A surface that mixes charged and greasy side chains poses a double problem: a binder must cover the hydrocarbon while compensating any charge it takes out of water. This site, on CLUMA_CG000664 isoform A from Clunio marinus, was of that kind, with an arginine-rich helix running into a hydrophobic patch. The starting binder was a 76-residue minibinder with two helices. All structures here were predicted, and effects on binding were inferred from those models without any measurement.

Target sequence: MATPITPDDWKKIELIKIIEKYDVLYRRDKIKEIREKNEAWQMVLAEYRLIDEETDEESCRRLWRIIRGQFVASQPKVYTLAPYLKFLLVSIVPI

Starting binder: QKKKKKKKKKLKELLEELDKISDKLFAKLLEIRASGLNTKESRRKWKKYIRKYMKSLKEDEEIFKKKKKLKKKLKQ

A model of the two together, with the target as the first chain:
């Protein structure tokens, strides 16, 4: 029996989909571009407020930290939201 | 009232610093994962950085709660 996606999980999925659009937030070669990072977070916030009108930038950044924490801490189990986080693995190309 | 606003601003700065630390720790975790977890040393390093990342999340949660309390008091 598969674990169902909860309403809280759907809120996380929507945030993940929005963040994926702004590669400055997760590409290792772009992570030091502070001005572009701040602008991207404003765009993420504007989009995410359509789902959670009461949110603010700090809450969005905190949720992203939590999602990443759950992703890395779930090993050896596959994190429920891992299918939505595949873009993080491509961004760290070791080659 | 002025003292509370200064404390709220300081807590915001601490949250921003923890965000930077979390970004660096996560990047390190992905580097370790990409190198493989096939040795005792790599698995030990993985556990070490997981612990650091989770500690950063706990500190963030404590500061975030303090900041929310001050925000409510300032609305009075």
């Amino acid at each position: 029996m598969a674990t169902p996606i909860t309403p809280d999980d759907w809120k996380k999925i929507e945030l993940i989909k929005i963040i994926e659009k702004y590669d400055v937030l997760y590409r290792r070669d772009k992570i030091k571009e502070i001005r572009e990072k701040n602008e991207a977070w404003q765009m993420v916030l504007a989009e995410y407020r359509l789902i959670d009108e009461e949110t603010d930038e700090e809450s969005c950044r905190r949720l992203w930290r939590i999602i990443r924490g759950q992703f890395v801490a779930s090993q050896p189990k596959v994190y429920t939201l891992a299918p939505y986080l595949k873009f993080l693995l491509v961004s760290i190309v070791p080659i | 009232q002025k003292k509370k606003k200064k404390k709220k601003k300081k807590l915001k700065e601490l949250l921003e610093e923890l965000d930077k630390i979390s970004d660096k720790l996560f990047a390190k975790l992905l580097e370790i994962r990409a190198s493989g977890l096939n040795t005792k040393e790599s698995r030990r390093k993985w556990k070490k950085y997981i612990r650091k990342y989770m500690k950063s999340l706990k500190e963030d949660e404590e500061i975030f709660k303090k900041k929310k309390k001050l925000k409510k008091k300032l609305k009075q």

Every mutation was made in the binder and compared with the incumbent, the best design up to that point.

## Round 1: positions 26 and 31

With Phe26Asn and Glu31Asp, the modelled interface deteriorated sharply. In the binder's first helix, Phe26 had rested against target Arg68, Phe71, Val72 and Leu88, whereas the small, polar asparagine reached only Arg68. Binder Asp31 gained a salt bridge to target Arg28, which probably could not repay the lost hydrophobic cover. The starting design stayed.

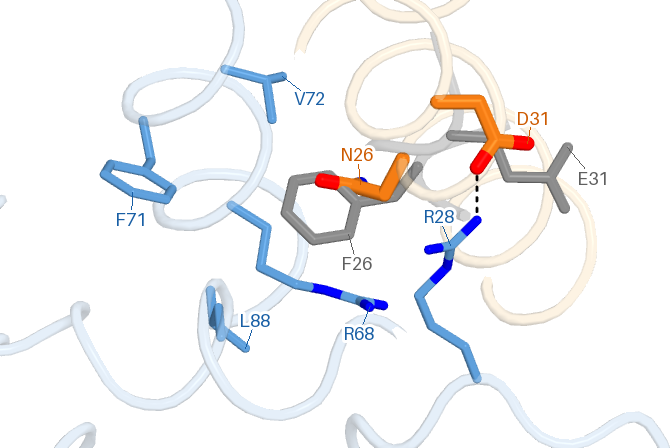
Phe26Asn and Glu31Asp, with old side chains in gray, new ones in orange, and target Arg28, Arg68, Phe71, Val72 and Leu88 in blue. Only one of the repeated predictions is pictured each time, with dashes for its possible hydrogen bonds; only those that persist from model to model count as bonds in the text.

## Round 2: positions 34 and 37

Ala34Val and Leu37Gln left the modelled interface essentially unchanged and were not kept. Valine settled against target Leu89 and Ile92, where alanine had only grazed Ile92. Binder position 37, in the loop, made no lasting contact either way. The extra hydrophobic packing brought no evident benefit.

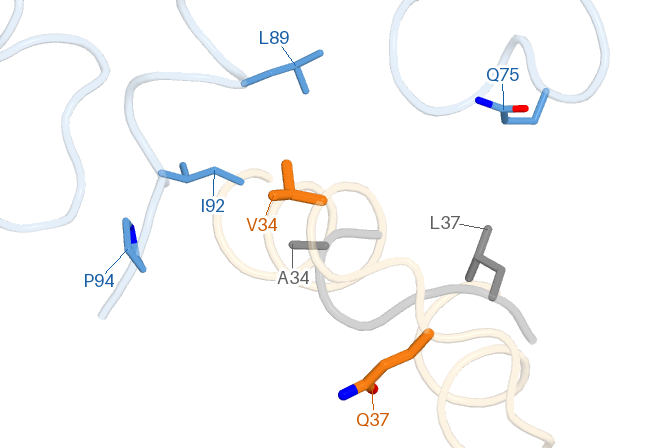
Ala34Val and Leu37Gln, with target Gln75, Leu89, Ile92 and Pro94.

## Round 3: positions 12 and 31

After Lys12Arg and Glu31Lys, the modelled interface held level. Arginine turned a fleeting contact with target Glu58 into a salt bridge, while binder position 31 lost its faint touch on target Arg28. Exposed ion pairs compete with water, which may be why the new one counted for little. Neither mutation was retained.

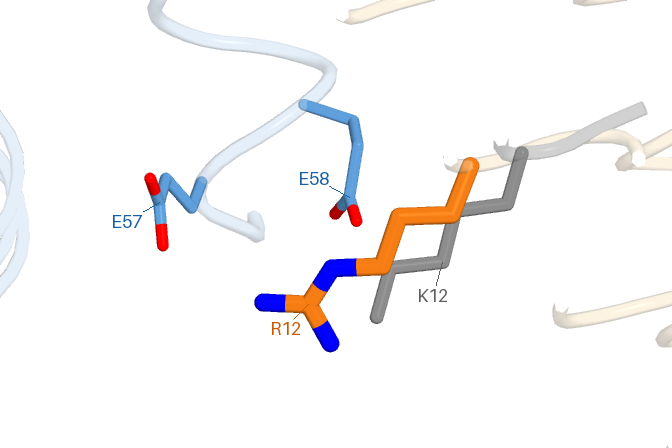
Lys12Arg, with target Glu57 and Glu58.

## Round 4: positions 30 and 71

Leu30Ile with Lys71Asn made no appreciable difference to the modelled interface. Isoleucine lay against target Ile92 just as its isomer leucine had. Late in the binder's second helix, asparagine gave up only a marginal contact with target Asp56. The incumbent remained.

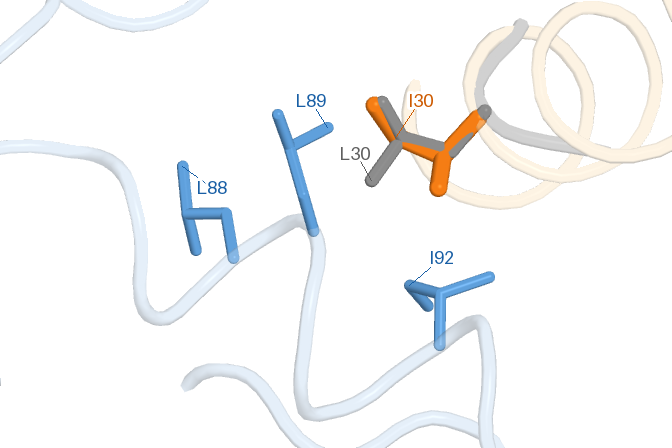
Leu30Ile, with target Leu88, Leu89 and Ile92.

## Round 5: positions 27 and 54

The modelled interface deteriorated with Ala27Val and Met54Ile, and both were dropped. Binder Ala27 had made a backbone hydrogen bond to target Arg28, which valine replaced with simple packing. Binder Met54 had reached target Gly69, but the shorter isoleucine found no stable partner. Both new residues are beta-branched and less suited to helices, so either could have contributed.

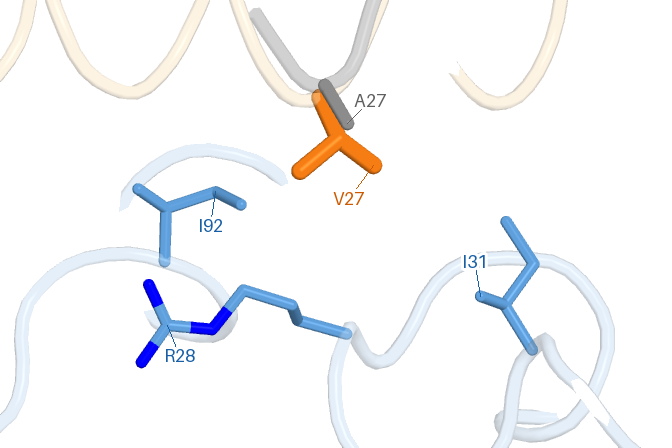
Ala27Val, with target Arg28, Ile31 and Ile92.

## Round 6: positions 15 and 30

Combining Leu15Phe and Leu30Lys left the modelled interface about where it was. Phenylalanine leaned on target Glu58, which leucine had hardly reached. Lysine traded packing on target Ile92 for a hydrogen bond to the backbone of target Tyr26, suggesting that this position had room for a flexible polar group. The pair was not adopted.

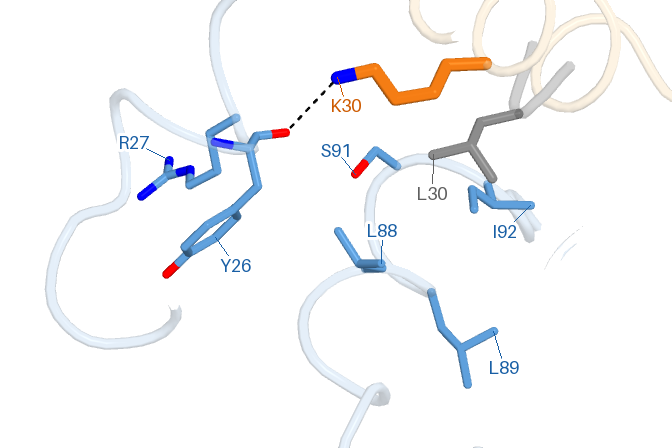
Leu30Lys, with target Tyr26, Arg27, Leu88, Leu89, Ser91 and Ile92.

## Round 7: positions 30 and 37

Leu30Phe and Leu37Asn caused the modelled interface to deteriorate. The ring kept leucine's contact with target Ile92 and added target Leu88, while the binder's loop residue still had no regular partner. These contacts did not explain the setback, though the rigid ring may have fitted awkwardly. Both mutations were discarded.

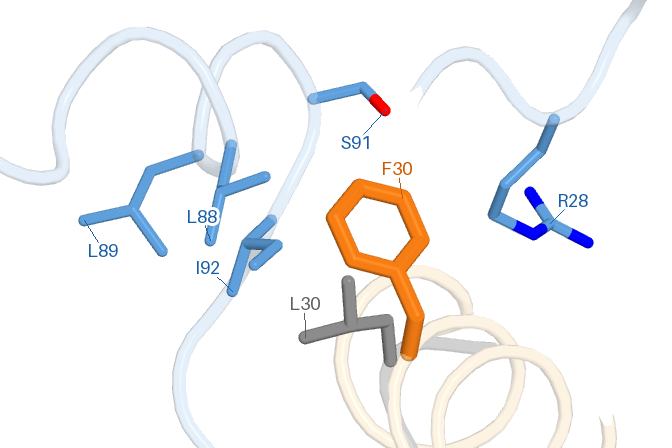
Leu30Phe, with target Arg28, Leu88, Leu89, Ser91 and Ile92.

## Round 8: positions 26 and 50

Under Phe26Tyr and Ile50Pro, the modelled interface deteriorated severely. Tyrosine held target Arg68 and Val72 but lost Phe71 and Leu88, perhaps because its hydroxyl suited that greasy patch poorly. Binder position 50 shifted from target Val72 to Ala73. Proline lacks the amide hydrogen that a helix needs, so distortion of the second helix was equally plausible. The incumbent stood.

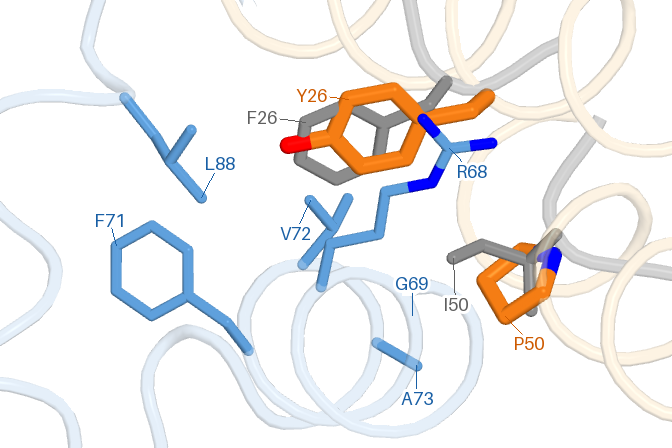
Phe26Tyr and Ile50Pro, with target Arg68, Gly69, Phe71, Val72, Ala73 and Leu88.

## Round 9: positions 30 and 54

Pairing Leu30Ile with Met54Phe made the modelled interface deteriorate, so neither was kept. Contacts nevertheless grew: isoleucine added target Val72 to Ile92, and phenylalanine added target Ala73 to Gly69. Since Leu30Ile had been tolerated in round 4, suspicion fell on Met54Phe. Flexible methionine may have followed this shallow surface better than a ring could.

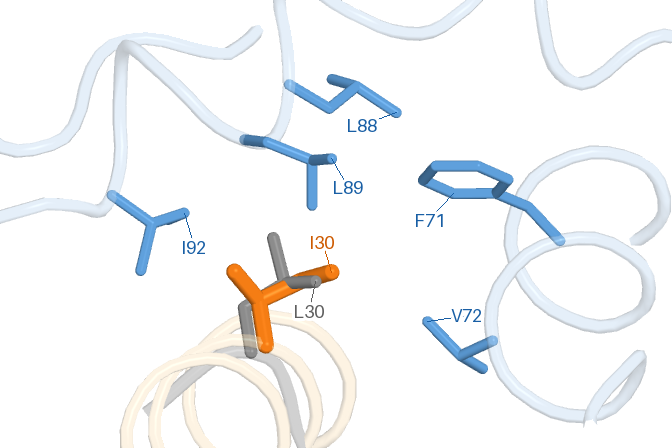
Leu30Ile, with target Phe71, Val72, Leu88, Leu89 and Ile92.

## Round 10: positions 57 and 61

With Leu57Gly and Glu61Asp, the modelled interface improved. In the second helix, binder Leu57 had packed against target Arg65 and Ile66; glycine instead made a backbone hydrogen bond to Arg65. Binder Glu61 had only brushed target Arg62, but aspartate formed salt bridges with both Arg62 and Arg65, while binder Asp19 let go of Arg65.

Glycine usually destabilizes a helix, yet removing the leucine may have let Arg65 settle among the acidic groups. Neither mutation was tested alone, and together they became the new incumbent.

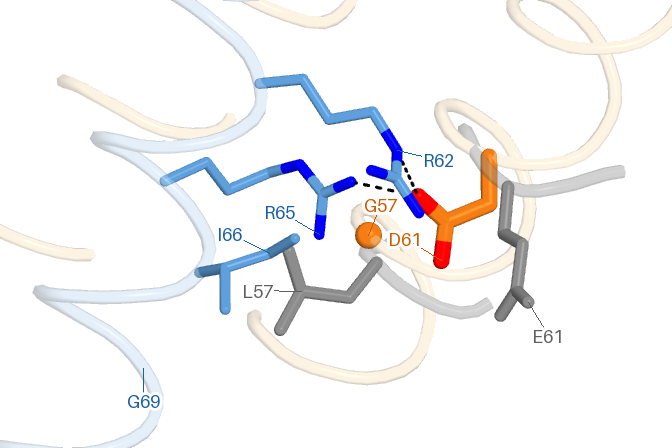
Leu57Gly and Glu61Asp, with target Arg62, Arg65, Ile66 and Gly69.

## Round 11: positions 20 and 46

Lys20His and Trp46Phe produced no real change in the modelled interface. Histidine packed against target Ile34, which lysine had scarcely touched, and hydrogen-bonded to target Lys37. Phenylalanine, smaller than tryptophan, nearly lost target Val72, and binder Leu29 and Ile50 also slipped off that residue. Gain and loss may have cancelled, and the pair was set aside.

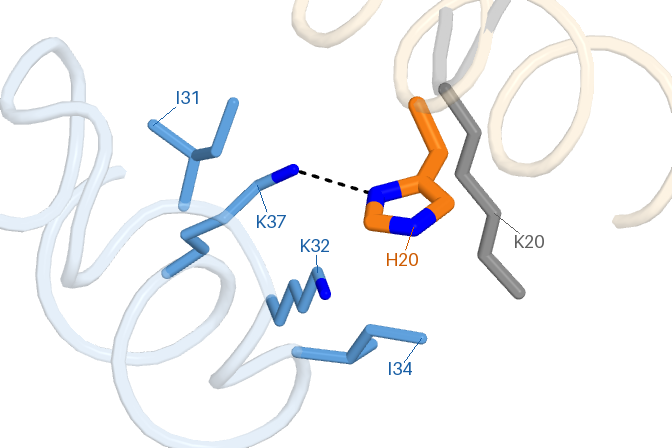
Lys20His, with target Ile31, Lys32, Ile34 and Lys37.

## Round 12: positions 53 and 57

The modelled interface deteriorated greatly with Tyr53Glu and Gly57Asp, and the binder took a different pose. Binder Tyr53 had lain across target Arg65, Arg68 and Gly69, hydrogen-bonding to the Arg65 backbone. Glutamate paired with target Lys32 instead, while aspartate exchanged glycine's hydrogen bond for packing on Arg65 and salt bridges to target Lys37 and Arg68. Charge complementarity apparently could not replace the original fit, and the incumbent stayed.

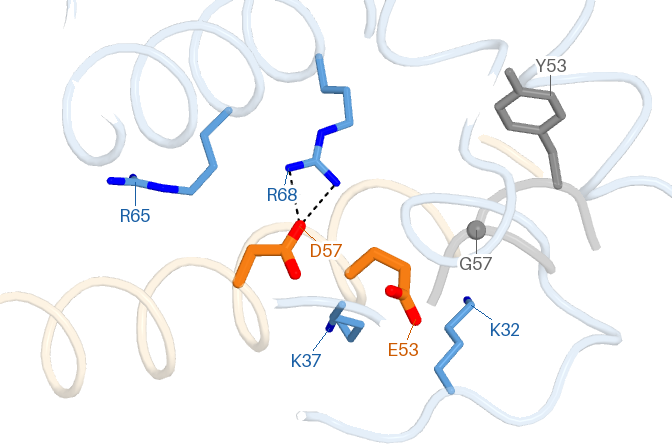
Tyr53Glu and Gly57Asp, with the old binder laid onto the new pose and target Lys32, Lys37, Arg65 and Arg68 drawn.

## Round 13: positions 22 and 27

Ser22Asp and Ala27Trp brought a steep deterioration of the modelled interface and were rejected. Aspartate packed against target Arg65 as serine had, without forming a salt bridge. Tryptophan extended alanine's contact with target Arg28 to Leu88, Ser91 and Ile92, but binder Asp23 lost its pairing with target Lys37. The bulky ring may have levered the first helix out of position.

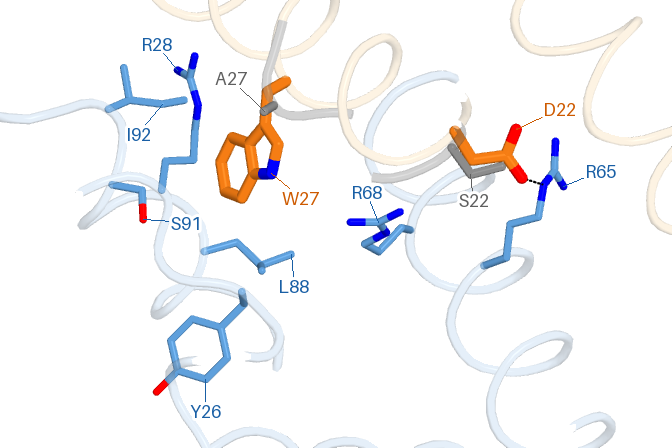
Ala27Trp and Ser22Asp, with target Tyr26, Arg28, Arg65, Arg68, Leu88, Ser91 and Ile92.

## Round 14: positions 20 and 34

Lys20His returned alongside Ala34Glu, and the modelled interface improved. Histidine again packed on target Ile34 and hydrogen-bonded to target Lys37; being mostly uncharged, it should tolerate a neighbouring lysine better than another lysine would. Glutamate reached target Ile92 more fully than alanine, presumably through its methylene groups. Binder Gly57 lost its hydrogen bond to target Arg65.

The contrast with round 11 could have reflected Ala34Glu, the retained binder Trp46, or both. This design became the incumbent.

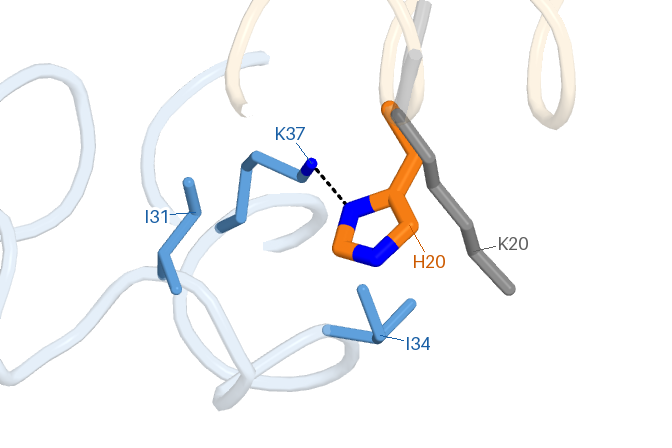
Lys20His, with target Ile31, Ile34 and Lys37.

## Round 15: positions 30 and 53

With Leu30Lys and Tyr53Arg, the modelled interface deteriorated drastically, and no reliable placement of the binder emerged. Binder Leu30 had by now only skimmed target Leu88, Leu89 and Ile92, and lysine had been tolerated there in round 6. The likelier cause was exchanging the tyrosine on target Arg65 and Gly69 for a positive charge among arginines. Neither mutation survived.

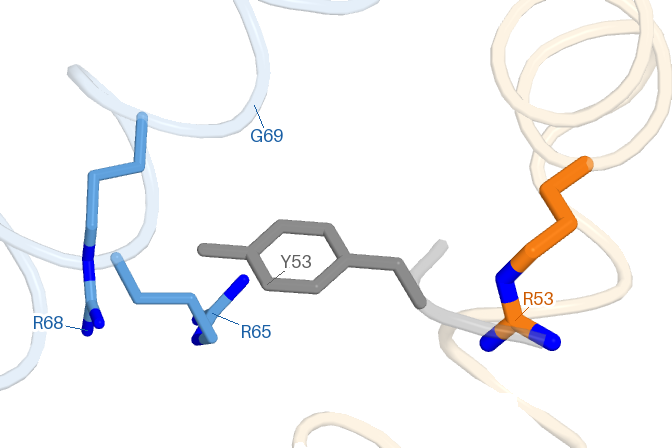
Tyr53Arg, with the variant laid onto the earlier pose and target Arg65, Arg68 and Gly69 drawn.

## Round 16: positions 26 and 53

Phe26Ile and Tyr53Ile made the modelled interface deteriorate heavily. At binder position 26, isoleucine kept target Arg68 and Val72 but missed Leu88. At position 53, it lost tyrosine's packing and hydrogen bond to target Arg65, merely grazing Gly69 and Val72. Hydrophobicity alone seemed a poor substitute for the reach of the rings, so the incumbent remained.

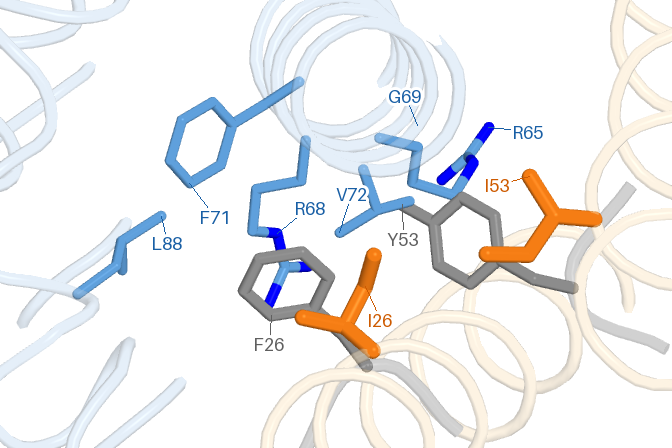
Phe26Ile and Tyr53Ile, with target Arg65, Arg68, Gly69, Phe71, Val72 and Leu88.

## Round 17: positions 26 and 30

After Phe26Lys and Leu30Phe, the modelled interface deteriorated so far that no trustworthy pose remained. Lysine put a positive charge where the ring had covered target Arg68, Val72 and Leu88, a likely mismatch. Leu30Phe replaced a loosely engaged leucine and had also featured in the round 7 decline, so it may have shared responsibility. Both were abandoned.

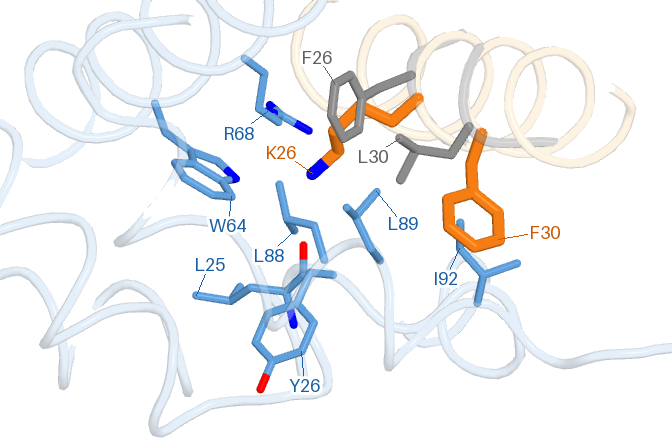
Phe26Lys and Leu30Phe, with the variant laid onto the earlier pose and target Leu25, Tyr26, Trp64, Arg68, Leu88, Leu89 and Ile92 drawn.

## Round 18: positions 33 and 71

Arg33Leu and Lys71Leu left the modelled interface much the same and were not carried forward. Binder position 33 moved from target Leu89 to Phe71 and Gln75, trading one packing surface for another. Binder position 71 lost its salt bridge to target Asp56, suggesting that this peripheral pair was dispensable.

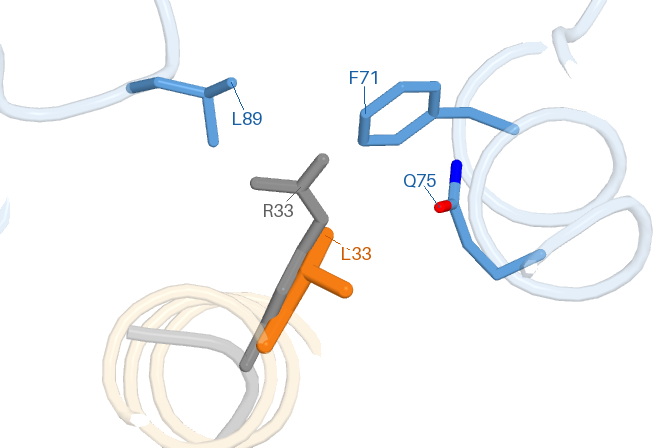
Arg33Leu, with target Phe71, Gln75 and Leu89.

## The resulting design and the target's preferences

The best design was the round 14 incumbent, carrying Lys20His, Ala34Glu, Leu57Gly and Glu61Asp. Its modelled interface was confidently predicted and greatly improved over the start.

Final binder: QKKKKKKKKKLKELLEELDHISDKLFAKLLEIRESGLNTKESRRKWKKYIRKYMKSGKEDDEIFKKKKKLKKKLKQ

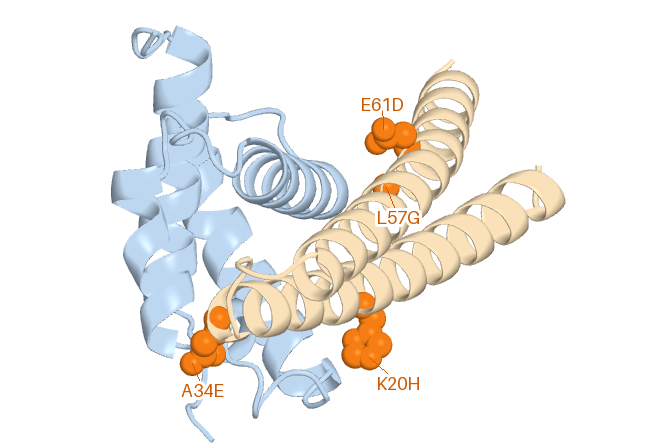
The final complex, with the target in pale blue, the binder in pale orange and the changed side chains as orange spheres.

The predictions favored two aromatic anchors on the binder: Phe26 against target Arg68, Val72 and Leu88, and Tyr53 across target Arg65 and Gly69. Every variant replacing either fared far worse, although each carried a second mutation. Around them, the models retained binder Leu29, Trp46 and Ile50 on target Val72, and flexible Met54 over target Gly69.

For the charged surface, they favored well-placed acids: binder Asp19 at target Arg61, Asp23 at target Lys37 and Arg68, Asp60 at target Arg65, and Asp61 at target Arg62 and Arg65. Binder Gly57 did well paired with Asp61, as did His20 with Glu34.

The predictions argued against charges at either anchor, proline within the second helix, and probably larger residues at binder position 27 or rings at positions 30 and 54. Added bulk and peripheral salt bridges offered no dependable gain, so the favored binder kept its aromatic core and fitted acids to the arginines beside it.